# Reading a nanobody interface on an Hpt domain

A methionine on one helix of the target, an Hpt domain protein from Oceanospirillales, meets an unusual mix of partners in the starting nanobody: a framework tyrosine, a CDR2 phenylalanine and a CDR3 arginine. All the structures here are computed, and every verdict on binding comes from calculation rather than experiment.

Target sequence: MLNLESLHEMVGNDPDMVKELLGQFIETTQDDMRNLQDAIAAGNTRDVAGLAHRIKGSCFVVGASQLAEFADLLERDGREDNASRFDDLSSKIAAEFQQVLNAIDKLR

Starting nanobody: QVQLVESGGGLVQAGGSLRLSCAASGSIPGFLALGWYRQAPGKQRELVAAIFHAGIIVYADSVKGRFTLSRDNAKNTVYLQMNSLKPEDTAVYYCNVRLSRSYWGQGTQVTVSS

The two are predicted to dock like this:
């Protein structure tokens, strides 16, 4: 789910600025998710943690709290060198990102 | 606890340039946003430029192409390069960092004469 309250506190209600920030969020998160899949395939748990951390922070900016929650769990697992949930958590991240994209698309 | 100190304001003719600096006295790892706001007399404070987490940078439309936000991580400092200044850029400029809440500097005056 998407809550724009924090974003509006930072950038105000200018619809062009909100759209620009959301567009950059989409681009950077898609890049991070692609790199995340590469890191999982390579077994690089440190990179998984770093990429999950980036996704989590971007989610806090736009108010994507459920996506941030999945990214937080993945970050913690990566830091603990625990790959046992990587496939499950990455699938949940991808599904929730799609829900966030749908929510962004319906803003109007 | 974060303290922010702005500097670099002043009086400049239209078309001129200024560079604002904001030095943070505390650690700011994990910030959500870091940047500059401004407030002209009788107006609401507005975002000028900010760097968000993951390197997302946003500028107000009125300053795009004229202002550039940058950081010097070694000095824990953020800069706002302001070129092609206009009288409507006249305002008090505030540095801001957003963690769980916002922290503000005391502001630096920028005055652009026509």
């Amino acid at each position: 789910m998407l809550n724009l309250e924090s974003l509006h506190e930072m950038v105000g209600n200018d619809p062009d600025m909100v759209k620009e920030l959301l567009g950059q969020f989409i681009e950077t998160t898609q890049d991070d998710m692609r790199n995340l899949q590469d890191a999982i395939a390579a077994g690089n748990t440190r990179d998984v943690a770093g990429l999950a951390h980036r996704i989590k922070g971007s989610c806090f900016v736009v108010g994507a709290s459920q996506l941030a929650e999945f990214a937080d769990l993945l970050e913690r697992d990566g830091r603990e060198d625990n790959a046992s949930r990587f496939d499950d958590l990455s699938s949940k991240i991808a599904a929730e990102f799609q829900q966030v994209l749908n929510a962004i698309d319906k803003l109007r | 606890q974060v303290q922010l100190v702005e500097s670099g304001g002043g009086l400049v003719q239209a078309g001129g340039s200024l560079r604002l600096s904001c030095a943070a006295s505390g650690s700011i790892p994990g910030f959500l946003a870091l940047g500059w706001y401004r407030q002209a007399p009788g107006k609401q404070r507005e975002l000028v430029a900010a760097i968000f987490h993951a390197g997302i940078i946003v500028y107000a439309d009125s300053v795009k192409g004229r202002f550039t936000l940058s950081r010097d991580n070694a000095k824990n400092t953020v800069y706002l390069q302001m070129n092609s200044l206009k009288p409507e850029d006249t305002a008090v400029y505030y540095c801001n960092v957003r963690l769980s809440r916002s922290y503000w500097g005391q502001g630096t005056q920028v005055t652009v004469s026509s």

Numbering runs sequentially along each chain, not by an antibody scheme. That methionine is the target's Met10, part of a largely helical site where nonpolar residues such as Val11, Leu21, Phe25, Phe60 and Val61 sit among charged and polar ones. Each mutant is built on, and compared with, the best design so far, which we call the template.

## Ile56Ser and Ile57Leu

What happens when the binder's CDR2 takes Ile56Ser and Ile57Leu together? Predicted binding is weaker. Ile56 lies against the target's Gln24 and Phe25, whereas serine hydrogen-bonds to Gln24 and gives up Phe25. Leu57 keeps the backbone hydrogen bond to Gln24. Lost nonpolar contact may be the cost, though the two mutations cannot be separated here.

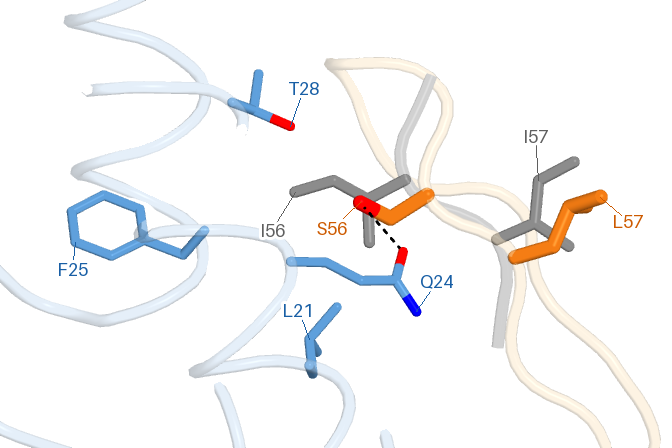
Ile56Ser and Ile57Leu beside the target's Leu21, Gln24, Phe25 and Thr28, with old side chains gray, new ones orange and target residues blue. Throughout, dashed lines are the polar contacts of just the one model drawn; the text counts only contacts that most of the models share.

## Leu32Lys

How does Leu32Lys fare in CDR1? It is predicted to diminish binding sharply. Leucine rests on the target's Phe60, and with lysine the calculation finds no reliable binding arrangement. A charged tip is probably a poor replacement on this nonpolar surface.

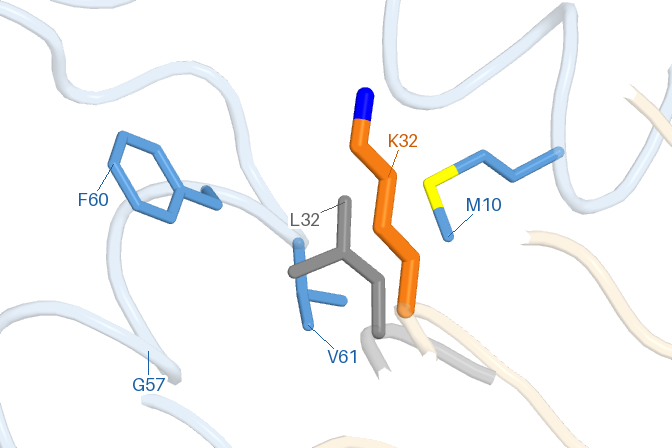
Leu32Lys with the target's Met10, Gly57, Phe60 and Val61.

## Ile56Thr

What about Ile56Thr alone? This mutation is expected to hurt. Threonine touches the target's Leu21 and Gln24 but not Phe25, and the binder's Ile57 loses its backbone hydrogen bond to Gln24. As with serine, a smaller, polar side chain seems to cover this patch poorly.

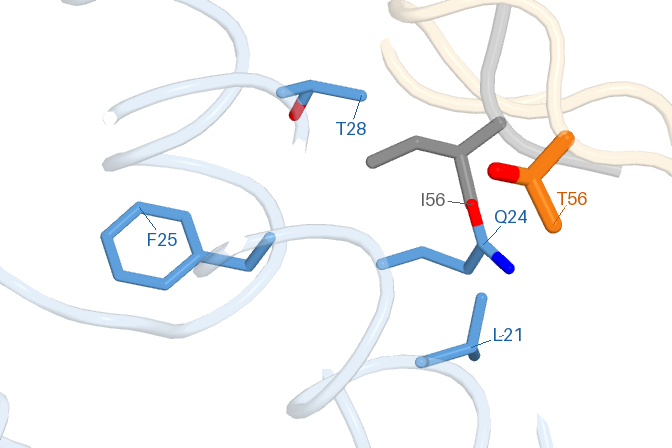
Ile56Thr with the target's Leu21, Gln24, Phe25 and Thr28.

## Leu32Tyr

Does an aromatic ring suit CDR1, as in Leu32Tyr? The calculation disfavors it, though less than lysine. We might imagine tyrosine stacking on the target's Phe60, where leucine sits, but the mutant's placement is too uncertain to show that. A compact aliphatic group may simply fit better.

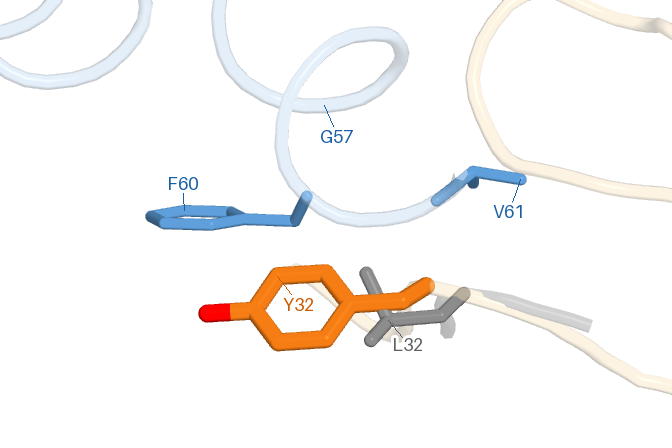
Leu32Tyr with the target's Gly57, Phe60 and Val61.

## Ala54Gln

What does Ala54Gln do in CDR2? It is predicted to be deleterious. Alanine only grazes the target's Arg54 and Ser58, and the glutamine mutant yields no dependable model of the complex. There may be little room for a longer side chain.

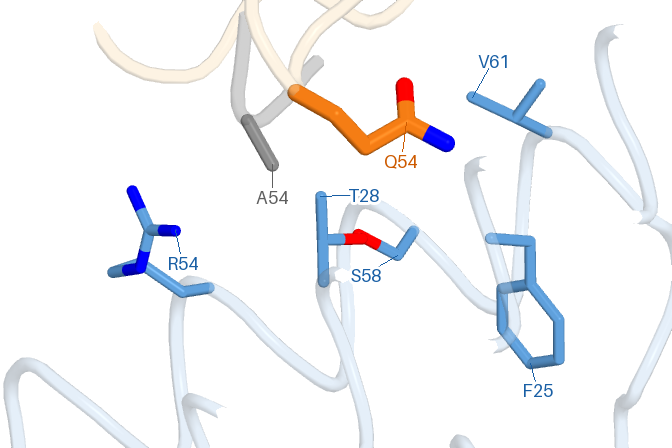
Ala54Gln with the target's Phe25, Thr28, Arg54, Ser58 and Val61.

## His53Ser

And next door in CDR2, His53Ser? Predicted binding is much weaker. The binder's histidine lies on the target's Arg54 and Gly57, and with serine the docking becomes uncertain. Glycine leaves a helix surface open, which a flat ring can plausibly cover and serine cannot.

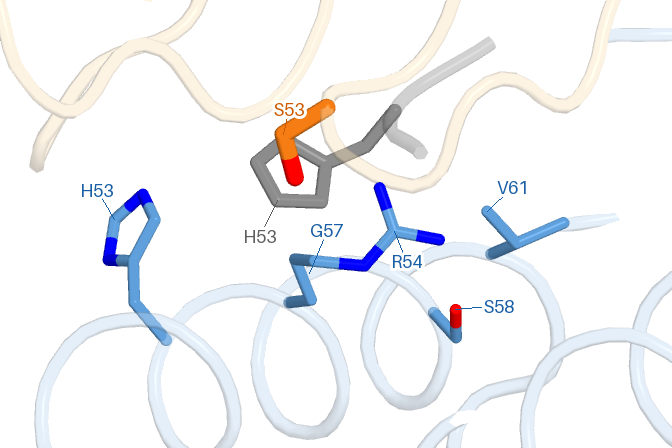
His53Ser with the target's His53, Arg54, Gly57, Ser58 and Val61.

## Phe52Met

Can one nonpolar CDR2 residue replace another in Phe52Met? The swap is strongly disfavored by the calculation. Phenylalanine spans the target's Met10, Val11, Leu21 and Val61, while methionine leaves the complex without a trustworthy orientation. The ring's breadth and rigidity probably matter as well as its hydrophobicity.

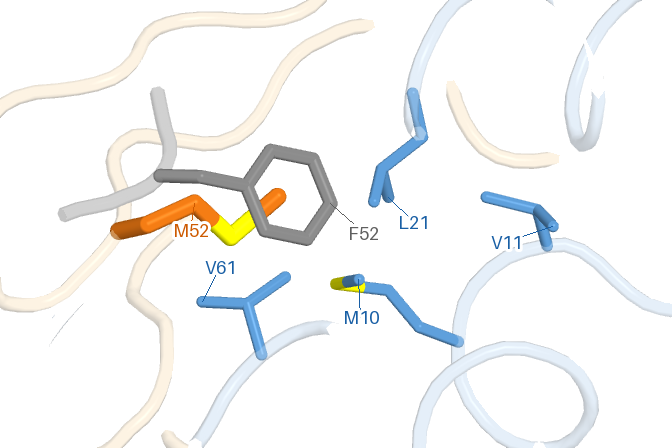
Phe52Met with the target's Met10, Val11, Leu21 and Val61.

## Ala54Gly

What if we remove a methyl group with Ala54Gly? This is expected to hurt binding. Glycine still brushes the target's Arg54 but no longer Ser58, a small difference that hardly explains the result. Since glutamine also loses, alanine may offer both a small size and a steadier loop than glycine.

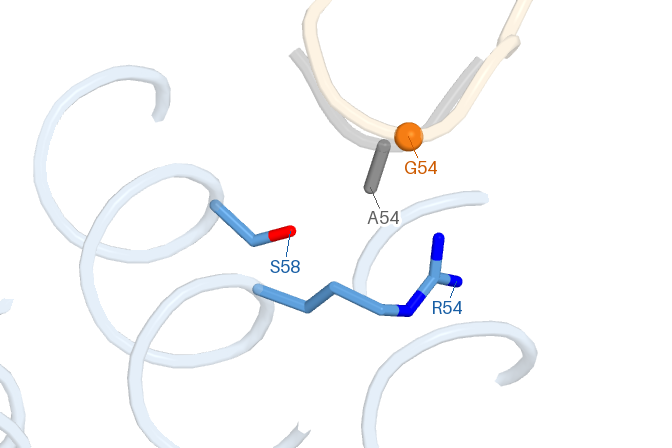
Ala54Gly with the target's Arg54 and Ser58.

## Ile56Met

Where does Ile56Met take us in CDR2? It is predicted to boost binding, and the mutant becomes the template. Methionine keeps isoleucine's contacts with the target's Gln24 and Phe25 and adds Leu21, Ser58 and Val61. Its long, unbranched chain appears to reach nonpolar surface between the helices that isoleucine leaves uncovered.

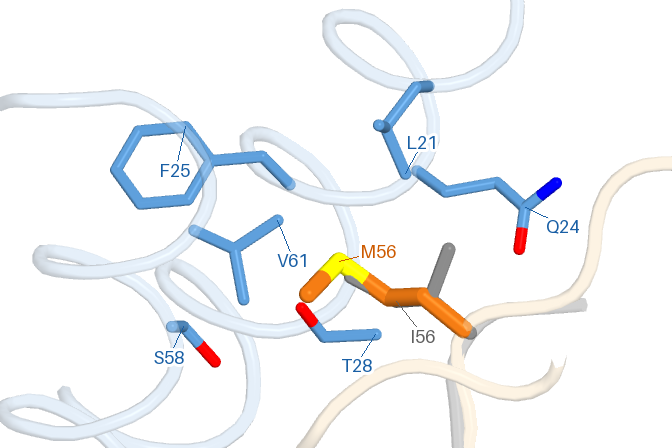
Ile56Met with the target's Leu21, Gln24, Phe25, Thr28, Ser58 and Val61.

## Arg98Ser

How does CDR3 respond to Arg98Ser? Predicted binding falls. Arginine forms a salt bridge with the target's Glu9 and lies along Met10. Serine has no charge and scarcely reaches Met10, so either loss could contribute.

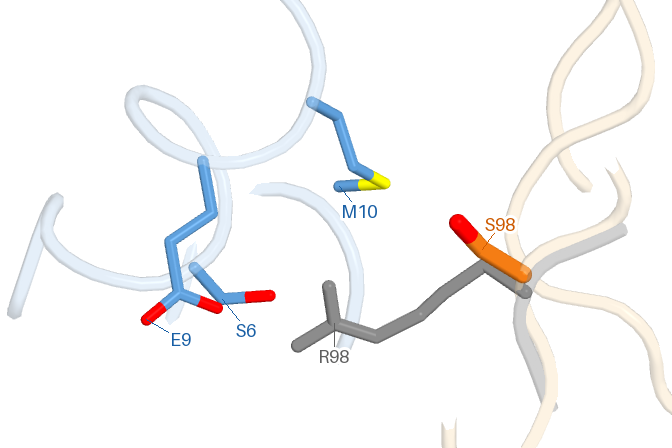
Arg98Ser with the target's Ser6, Glu9 and Met10.

## Ile57Thr and Val58Ile

What comes of pairing Ile57Thr with Val58Ile in CDR2? The pair is predicted to be beneficial, and both join Met56 in the template. Thr57 preserves the backbone hydrogen bond to the target's Gln24. Ile58 retains valine's contacts with Met17 and Leu21 and extends to Glu20. Fuller packing is a plausible reason, but neither mutation is tested alone.

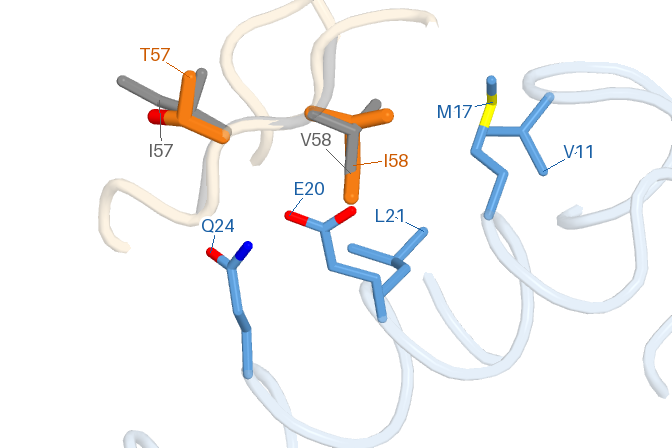
Ile57Thr and Val58Ile with the target's Val11, Met17, Glu20, Leu21 and Gln24.

## Ala33Arg

What follows from Ala33Arg in CDR1? The calculation favors it, so Arg33 enters the template. Alanine makes only glancing contact with the target's Met10, whereas arginine lies against it and hydrogen-bonds to the backbone of Glu9 and Met10. Backbone carbonyls are natural partners for its guanidinium group.

The binder's Tyr37 gives up its own hydrogen bond to the Met10 backbone. Meanwhile the binder's Leu32 gains contact with Met10, its Ile58 reaches Val11, and its His53 hydrogen-bonds to the backbone of the target's Arg54, suggesting that the whole interface settles a little differently.

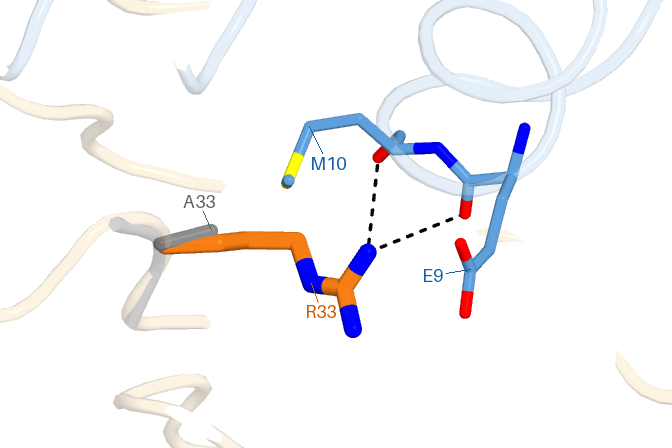
Ala33Arg with the target's Glu9 and Met10.

## Arg33Gly

Suppose we now make Arg33Gly? Predicted binding is weaker. Glycine has no lasting contact with the target, so arginine's hydrogen bonds and packing disappear. The binder's Leu32 leaves Met10 and its Ile58 leaves Val11. Tyr37 recovers its bond to the Met10 backbone, apparently without making up the difference.

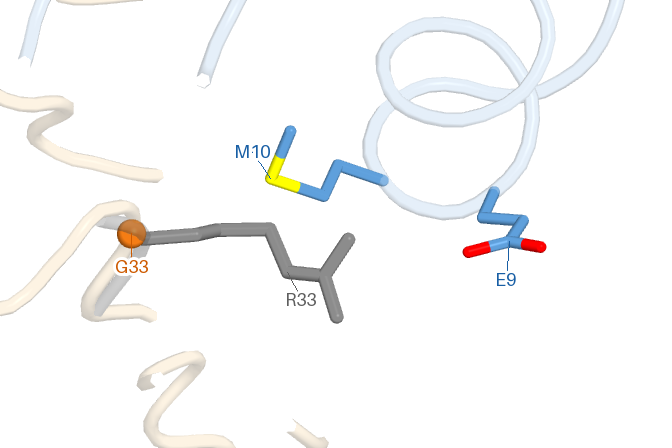
Arg33Gly with the target's Glu9 and Met10.

## Met56Asp

What does a negative charge do in Met56Asp? It is predicted to be severely deleterious. Methionine's packing around the target's Leu21, Phe25 and Val61 gives way to a complex that cannot be modelled with confidence. Burying a short carboxylate there would probably cost hydration with little in return.

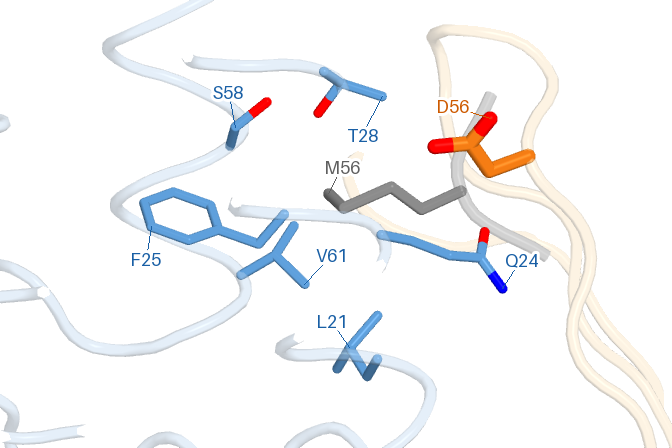
Met56Asp, laid onto the earlier design's pose, with the target's Leu21, Gln24, Phe25, Thr28, Ser58 and Val61.

## Arg33Thr

How does Arg33Thr compare with the template? It is expected to hurt badly. Threonine hardly meets the target's Met10 and lacks arginine's hydrogen bonds, although the binder's Tyr37 regains its own. The binder's Leu32 loses Met10 and Val61, and its His53 loses the bond to the target's Arg54 backbone. This wider disturbance may be why threonine fares worse than glycine.

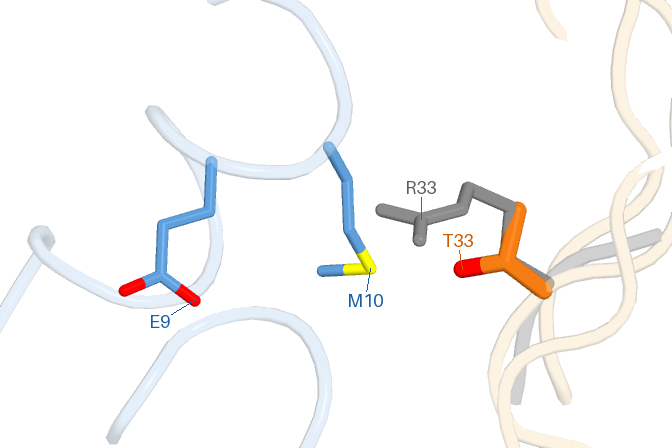
Arg33Thr with the target's Glu9 and Met10.

## Met56Trp

What does a larger side chain bring in Met56Trp? Predicted binding is far weaker. Yet tryptophan keeps methionine's partners, adds the target's Thr28 and Val62, and hydrogen-bonds to Thr28. Elsewhere, the binder's His53 stops packing on the target's Arg54, and its Ile58 loses Val11. The bulky ring may push the rest of the interface out of register, so more local contact need not mean a better fit.

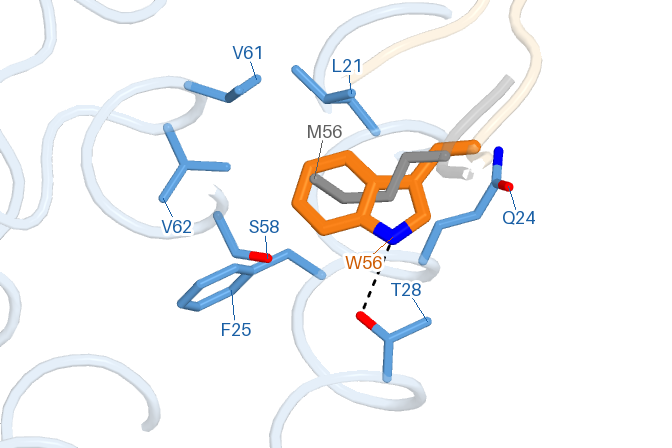
Met56Trp with the target's Leu21, Gln24, Phe25, Thr28, Ser58, Val61 and Val62.

## Arg33Met

What happens when Arg33Met keeps a long side chain but drops the charge? The calculation disfavors it. Methionine still rests on the target's Met10 but cannot donate arginine's hydrogen bonds. As with glycine, the binder's Tyr37 bond returns, while Leu32 loses Met10 and Ile58 loses Val11. Length alone seems insufficient.

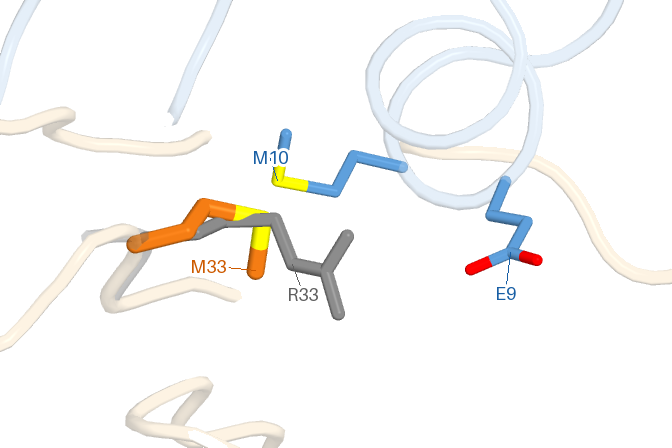
Arg33Met with the target's Glu9 and Met10.

## Arg98Leu

What about a nonpolar residue in CDR3, with Arg98Leu? It is predicted to diminish binding. Leucine maintains contact with the target's Met10 but forfeits the Glu9 salt bridge, and the binder's Ile58 slips off Val11. Serine and leucine both lack the charge and both lose, suggesting that the salt bridge matters.

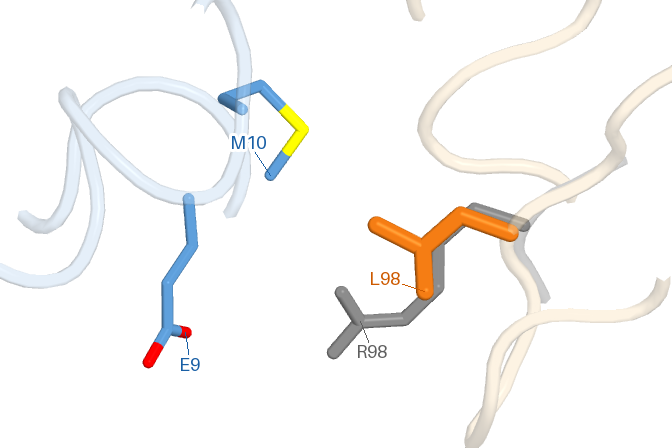
Arg98Leu with the target's Glu9 and Met10.

## The resulting design

The best design carries Ala33Arg, Ile56Met, Ile57Thr and Val58Ile. Its predicted binding is much stronger than that of the starting nanobody, and its interface is modelled with confidence.

Final nanobody: QVQLVESGGGLVQAGGSLRLSCAASGSIPGFLRLGWYRQAPGKQRELVAAIFHAGMTIYADSVKGRFTLSRDNAKNTVYLQMNSLKPEDTAVYYCNVRLSRSYWGQGTQVTVSS

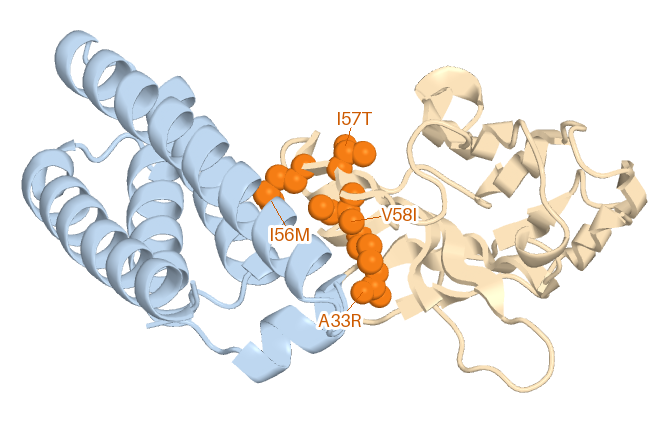
The whole final complex, with the target pale blue, the binder pale orange and side chains that differ from the start as orange spheres.

## What this target wants from a binder

The predictions favor a nonpolar core of well-matched shape: the binder's Phe52 across the target's Met10, Val11, Leu21 and Val61, a flexible Met56 reaching Phe25 and its neighbors, and an aliphatic Leu32 on Phe60. The binder's His53 supplies a ring over the target's Arg54 and Gly57, with a small alanine beside it at position 54. Thr57 and Ile58 are favored as a pair, providing a backbone bond to Gln24 and packing along Met17 and Leu21.

Around the target's Glu9 and Met10, the calculations prefer arginines, with Arg33 bonding to the backbone and Arg98 pairing with the glutamate. The framework's Leu47 on Val11, its Lys64 salt bridge with Glu20, and its Asp61 near the like-charged Asp14 and Asp16 remain untested.

On the binder, the predictions argue against short polar, acidic or very bulky residues at 56, lysine or tyrosine at 32, glycine or glutamine at 54, and giving up either arginine or the rings at 52 and 53.